# Shaping a minibinder for a Nitrospira DUF4398 protein

The target is a DUF4398 domain-containing protein from Nitrospira sp.

Target sequence: MNGEEVVVQAFEHAVKMARDVTRPAYESLQWAAKAEAYAFALCQYSRDLTGPGGFMFWHEQALSAYRLGRQQLTELRKEYKEVG

Starting binder sequence: MKEFAKRISELFRKLFSTINKFYAVVDDDPDADFDELEEQAEEAKDEFEEIKAELKKRLKNSDDDDEKEELEAMIDFVKELIEEAEDFLEEIND

Every structure and every effect on binding described here is a computational prediction, not a measurement.

## The acidic side chains of helix 3

The starting binder, our first template, has no reliable placement on the target, so its contacts are unknown. What would you expect mutating its Glu84 to Leu and Glu91 to Tyr, both in helix 3, to do to binding? The prediction is that they weaken it. This variant cannot be placed either, so no contacts explain the loss, and the template stays.

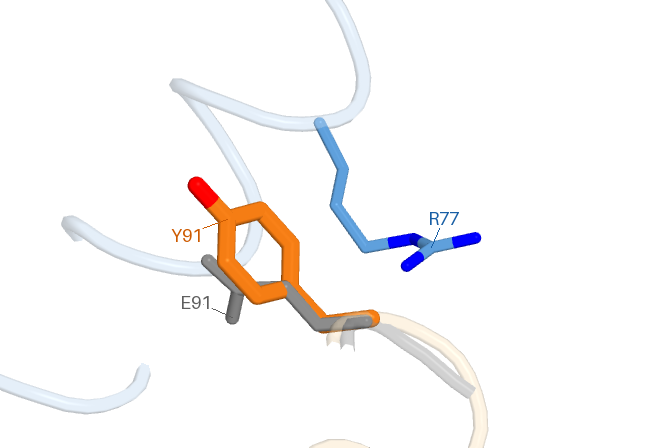
Glu91 to Tyr near target Arg77, with the old binder laid onto the new pose, the old side chain gray, the new one orange and the target blue. Only one of the repeated predictions is pictured each time, with dashes for its possible hydrogen bonds; the text goes by what most predictions agree on, which may be fewer bonds.

Suppose we shorten two other acids in helix 3, Glu70 to Asp and Glu83 to Asp. Is binding predicted to drop? No, it stays about level. The binder's position remains uncertain, and neither mutation is kept.

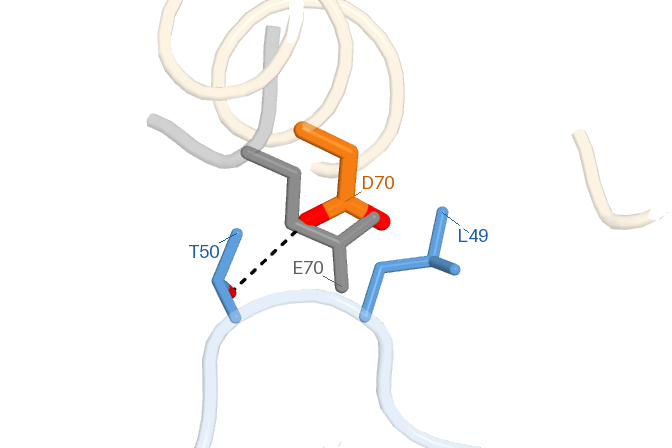
Glu70 to Asp beside target Leu49 and Thr50.

Is there a binding penalty for removing two negative charges, with Asp27 to Gln in helix 1 and Asp87 to Ser in helix 3? None: they bring a predicted bonus, and this variant becomes the template. The binder now takes up a definite position, with Ser87 hydrogen bonding to target Arg70 and Gln27 grazing target Tyr26. The small hydroxyl side chain may fit well against the arginine, though either mutation could be responsible.

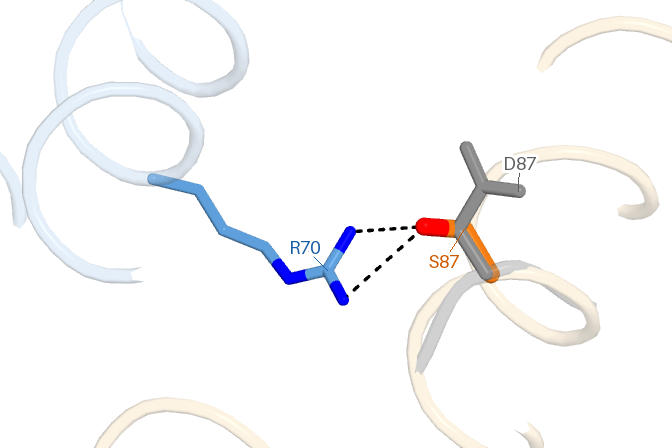
Asp87 to Ser beside target Arg70.

## Around the target's Glu36 and Arg70

In helix 1, Arg13 forms a salt bridge with target Glu36, and Gln27 brushes target Tyr26. In helix 3, Glu91 pairs with the target's Arg70 and Arg77 and hydrogen bonds to its Thr74. Could Arg13 to Asp, Gln27 to Tyr and Glu91 to Tyr cost the binder some grip? Yes, the predicted grip loosens sharply, and the template stands. The variant has no dependable pose, plausibly because it sets one acid against another while withdrawing the arginines' partner.

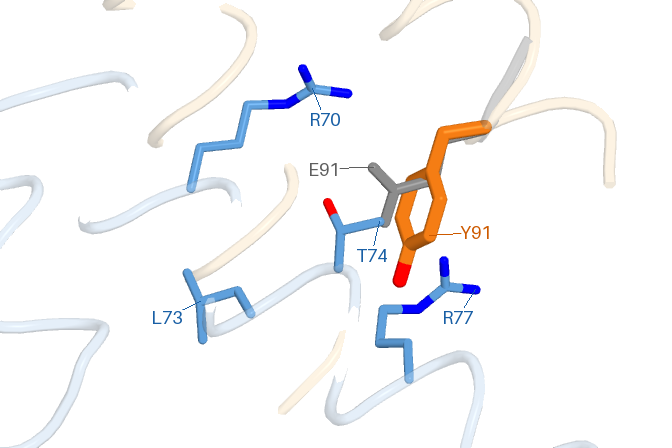
Glu91 to Tyr among target Arg70, Leu73, Thr74 and Arg77, with the variant laid onto the template's pose.

Helix 1's Phe12 rests on target Glu36, Ala62 and Leu63, while its Tyr23 packs broadly and hydrogen bonds to target Arg70 and Thr74. The binder's Glu70 lies near the like-charged target Asp48, and its Glu84 bridges to target Arg67 and Arg70. What should Phe12 to Tyr, Tyr23 to Gly, Glu70 to Arg and Glu84 to Gly do to binding? They are predicted to weaken it greatly and are discarded. No clear docking survives. Glycine removes side-chain contacts and tends to destabilize helices, which may outweigh any relief of charge repulsion.

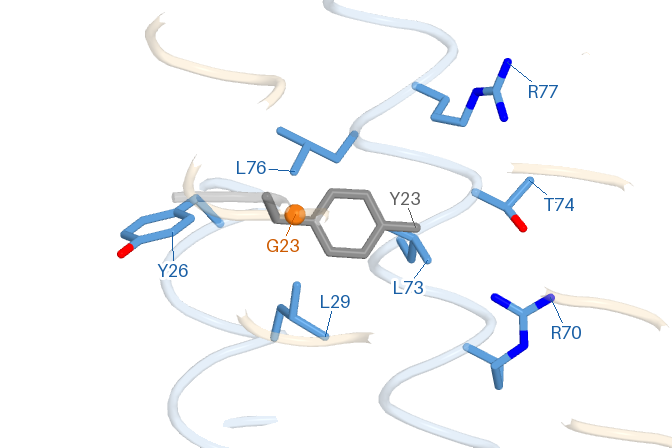
Tyr23 to Gly among target Tyr26, Leu29, Arg70, Leu73, Thr74 and Arg77.

## The middle of the interface and its edges

Phe16 in helix 1 lies against target Leu63 and Tyr66, and the binder's terminal Asp94 forms a salt bridge with target Lys81. With Phe16 to Val and Asp94 to Ser, is binding predicted to fall? No, it holds roughly steady, and the template is unchanged. Val16 still meets target Tyr66, while Ser94 hardly reaches the lysine. Neither the ring nor the terminal salt bridge seems essential.

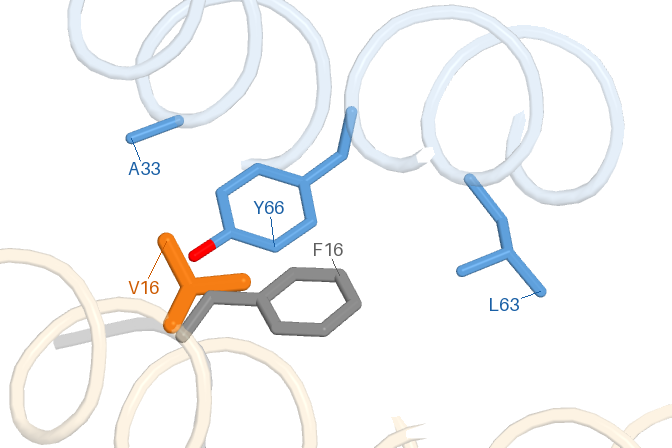
Phe16 to Val beside target Ala33, Leu63 and Tyr66.

Phe16 shares target Leu63 with helix 3's Phe77, which also touches target Phe55, Met56, His59 and Glu60. Any penalty from Phe16 to Ile and Phe77 to Ala? None: the computed gain is large, and this is the new template.

Ile16 nestles against target Leu29, Ala33 and Tyr66, and Ala77 touches only target Met56. Elsewhere, the binder's Lys2 hydrogen bonds to the target backbone and its Ala5 reaches target Phe40, although its Arg13 loses the salt bridge. Shedding bulky rings may let the helices seat better, but the two mutations' contributions cannot be separated.

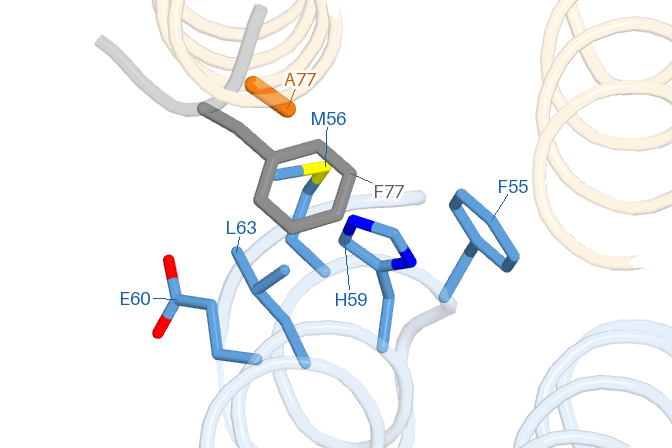
Phe77 to Ala facing target Phe55, Met56, His59, Glu60 and Leu63.

Late in helix 1, Phe22 leans on target Arg77 and Val26 skims it. In helix 3, Ala77 meets target Met56, and Glu80 touches target Leu63 and pairs with target Arg67. Could Phe22 to Tyr, Val26 to Ile, Ala77 to Pro and Glu80 to Asp loosen the grip? No, the modelled grip is much as before, so the template stays. Tyr22 adds a hydrogen bond to target Arg77 and Ile26 reaches target Lys81, but the shorter Asp80 gives up its salt bridge. Gains and losses may cancel.

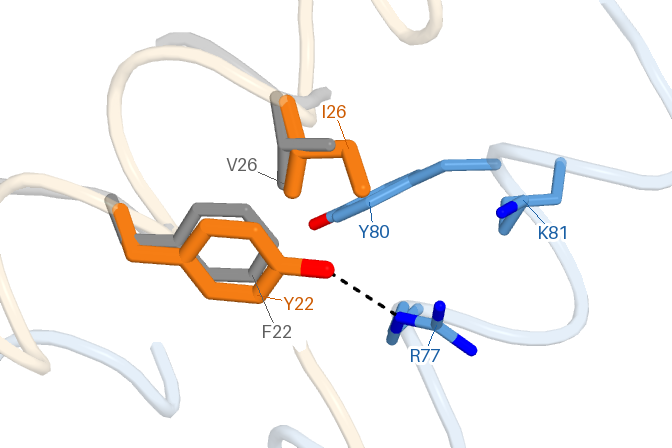
Val26 to Ile and Phe22 to Tyr near target Arg77, Tyr80 and Lys81.

## Along helix 1 and across to helix 3

The binder's Ser9 hydrogen bonds to the backbone of target Glu36 and touches target Phe55, while its Phe12 sits among target Glu36, His59, Leu63 and Tyr66. What would you expect from Ser9 to His and Phe12 to Ile? Predicted binding is far weaker, and both are dropped. His9 still hydrogen bonds to target Glu36, but Ile12 misses target Leu63 and Tyr66, and the binder's Ala5 and Ile8 lose packing. Isoleucine probably underfills the ring's space, and the larger histidine may push the helix outward.

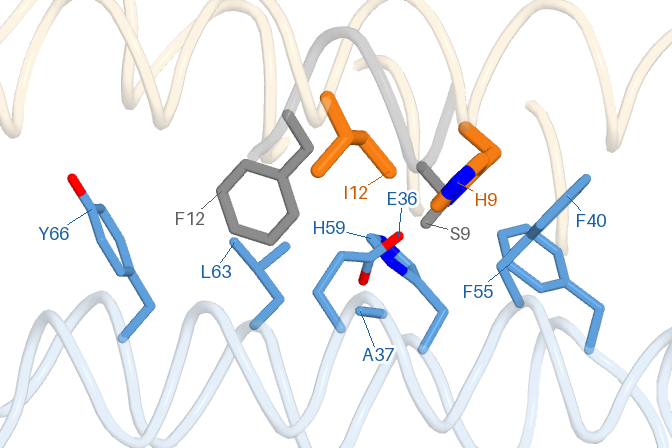
Ser9 to His and Phe12 to Ile with target Glu36, Phe40, Phe55, His59, Leu63 and Tyr66.

The binder's Phe12 and Ile16 both contact target Tyr66, its Tyr23 bonds to target Arg70 and Thr74, and its Glu80 pairs with target Arg67. Assume we introduce Phe12 to Met, Ile16 to Met, Tyr23 to Val and Glu80 to Ile. Is binding predicted to drop? Yes, steeply, and we keep the template. With no trustworthy pose, the cause is a guess: these hydrophobic replacements supply neither the rings' shapes nor the polar bonds.

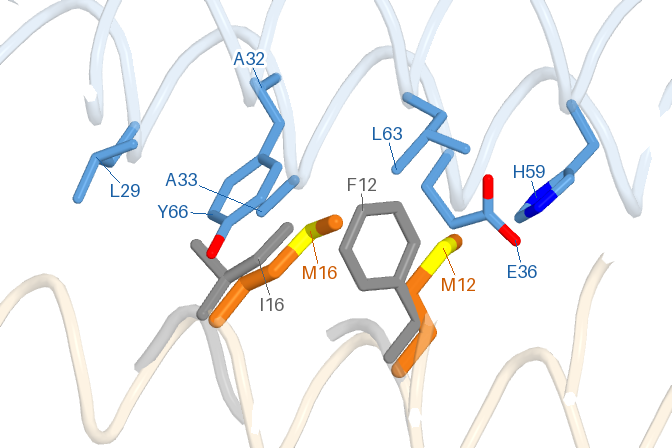
Phe12 to Met and Ile16 to Met near target Leu29, Glu36, His59, Leu63 and Tyr66, with the variant laid onto the template's pose.

Along helix 1, Ala5 touches target Phe40 and Phe55, Ile16 meets target Leu29, Ala33 and Tyr66, Phe22 covers target Arg77, and Tyr23 bonds to target Arg70. Is there a cost to Ala5 to Leu, Ile16 to Val, Phe22 to Trp and Tyr23 to Lys? Yes, a heavy predicted one, and the variant, now without a clear placement, is set aside. Valine was tolerated at position 16 earlier, so a likelier suspect is Lys23, which would bring a positive charge near the target's arginines. The bulkier Leu5 and Trp22 could also contribute.

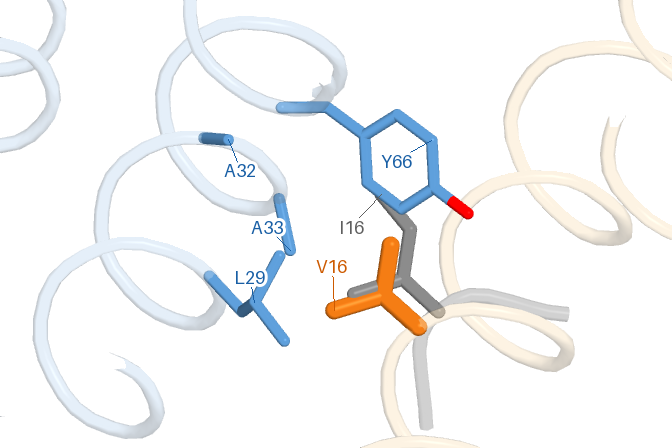
Ile16 to Val beside target Leu29, Ala32, Ala33 and Tyr66.

Early in helix 1, Lys6 lies on target Phe40 and Ile8 on target Phe55. In helix 3, Glu70 contacts target Leu49, and Glu91 holds target Arg70 and Arg77. Could Lys6 to Tyr, Ile8 to Leu, Glu70 to Ile and Glu91 to Lys weaken the binder's hold? Yes, the computed hold is far weaker, and none is kept. The pose becomes uncertain. Reversing the charge that faces the arginines is a plausible cause, though it is not tested alone.

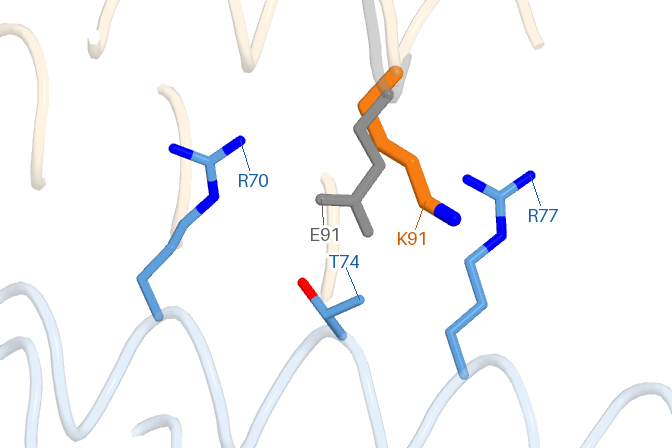
Glu91 to Lys facing target Arg70, Thr74 and Arg77.

The binder's Phe12 and Leu81 both touch target His59, its Asn20 meets target Leu29, and its Glu91 pairs with the target's arginines. What might Phe12 to Tyr, Asn20 to Gln, Leu81 to Ile and Glu91 to Met do? They are predicted to weaken binding severely, leaving the template in place. No reliable contacts remain to inspect, but methionine cannot form salt bridges, and a hydroxyl at position 12 may be hard to bury.

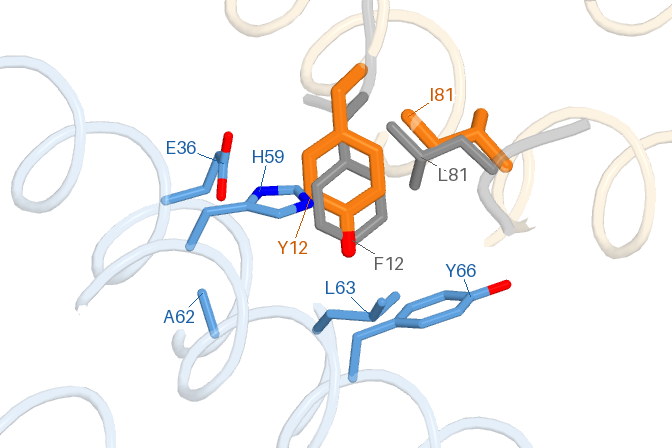
Phe12 to Tyr and Leu81 to Ile near target Glu36, His59, Leu63 and Tyr66, with the variant laid onto the template's pose.

## The two ends of the interface

In helix 1, Ala5 sits against target Phe40 and Phe55, Asn20 touches target Leu29, and Ala24 has no consistent partner. With Ala5 to Val, Asn20 to Phe and Ala24 to Lys, is binding predicted to fall? No, it rises, and this variant becomes the template. Val5 additionally reaches target Leu49, Phe20 spreads over target Tyr26, Leu29 and Gln30, and Lys24 lies against that same tyrosine. Together they probably bury more nonpolar surface at both ends of the helix.

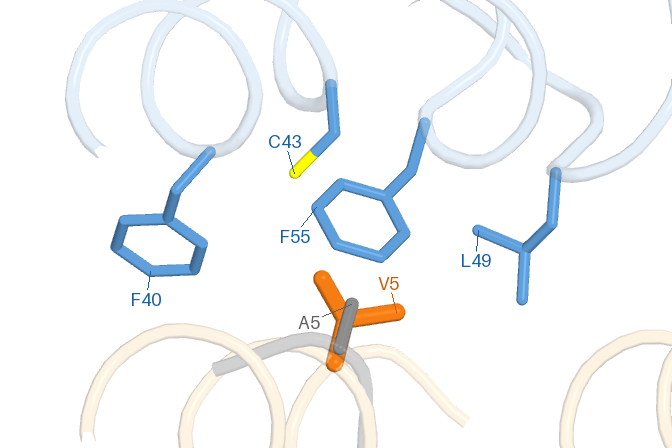
Ala5 to Val among target Phe40, Cys43, Leu49 and Phe55.

Helix 1's Lys2 hydrogen bonds to the backbone of target Cys43, and its Arg13 lies across target Ala33, Glu36 and Ala37. Helix 3's Met74 touches target Leu49, and its Phe88 rests on target Arg70. Any penalty from Lys2 to Met, Arg13 to Ile, Met74 to Leu and Phe88 to Val? None: predicted binding improves, and all four enter the template.

Met2 settles against target Cys43, Gln44 and Arg47, Ile13 keeps target Glu36 and Ala37, and Leu74 adds target Phe55. Val88 only grazes target Tyr66 and Arg70. The binder's Arg13 had already lost its salt bridge, so a compact hydrophobic residue may suit that spot, but the gain belongs to the group.

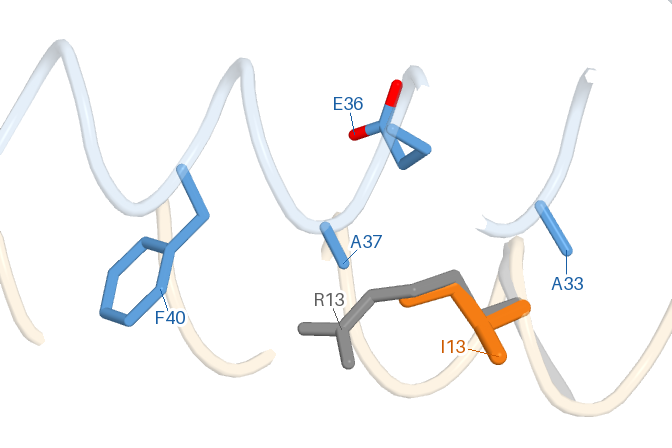
Arg13 to Ile beside target Ala33, Glu36, Ala37 and Phe40.

The binder's Phe20 covers target Tyr26, Leu29 and Gln30. Its Phe22 and Val26 press on target Arg77, while its Glu91 pairs with that arginine and bonds to target Thr74. Could Phe20 to Tyr, Phe22 to Ile, Val26 to Leu and Glu91 to Tyr cost some grip? Yes, the predicted grip loosens, and the template stands. Tyr20 loses target Leu29, and Ile22 has no lasting contact. Leu26 and Tyr91 touch target Arg77, but that packing probably cannot replace the glutamate's salt bridge and hydrogen bonds.

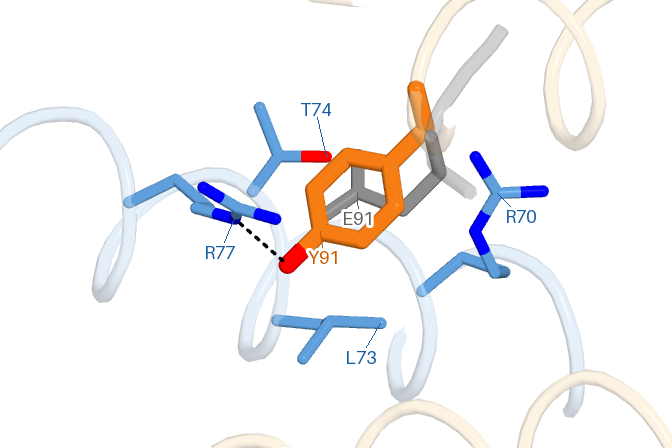
Glu91 to Tyr beside target Arg70, Leu73, Thr74 and Arg77.

## The whole interface

This last template is the best design, with a confidently modelled interface and far better predicted binding than the start. It carries Met2, Val5, Ile13, Ile16, Phe20, Lys24, Gln27, Leu74, Ala77, Ser87 and Val88.

Final binder sequence: MMEFVKRISELFIKLISTIFKFYKVVQDDPDADFDELEEQAEEAKDEFEEIKAELKKRLKNSDDDDEKEELEALIDAVKELIEEAESVLEEIND

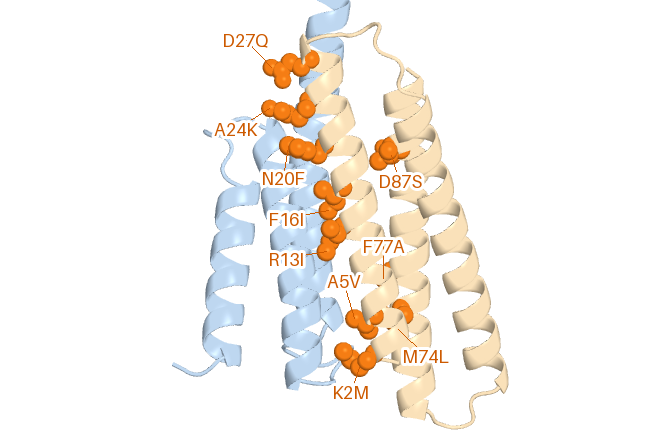
The final complex, with the target pale blue, the binder pale orange and side chains that differ from the start as orange spheres.

Because the mutations come in groups, lessons about single positions are inferences. The predictions favor a hydrophobic stripe along binder helix 1: Met2 and Val5 near target Cys43, Phe12 reaching target Leu63 and Tyr66, isoleucines at 13 and 16, and Phe20 over target Tyr26 and Leu29. On helix 3, they favor Leu74 against target Leu49 and Phe55, and a small residue at 77 against target Met56.

Around the target's Arg67, Arg70, Thr74 and Arg77, they favor polar partners on the binder: Tyr23 for both ring and hydroxyl, Ser87 for hydrogen bonding, and glutamates at 80, 84 and 91 for salt bridges. They argue against replacing the binder's Phe12, Tyr23, Glu84 or Glu91, since every variant that does so is predicted to bind more weakly, and against pointing positive charge at those arginines.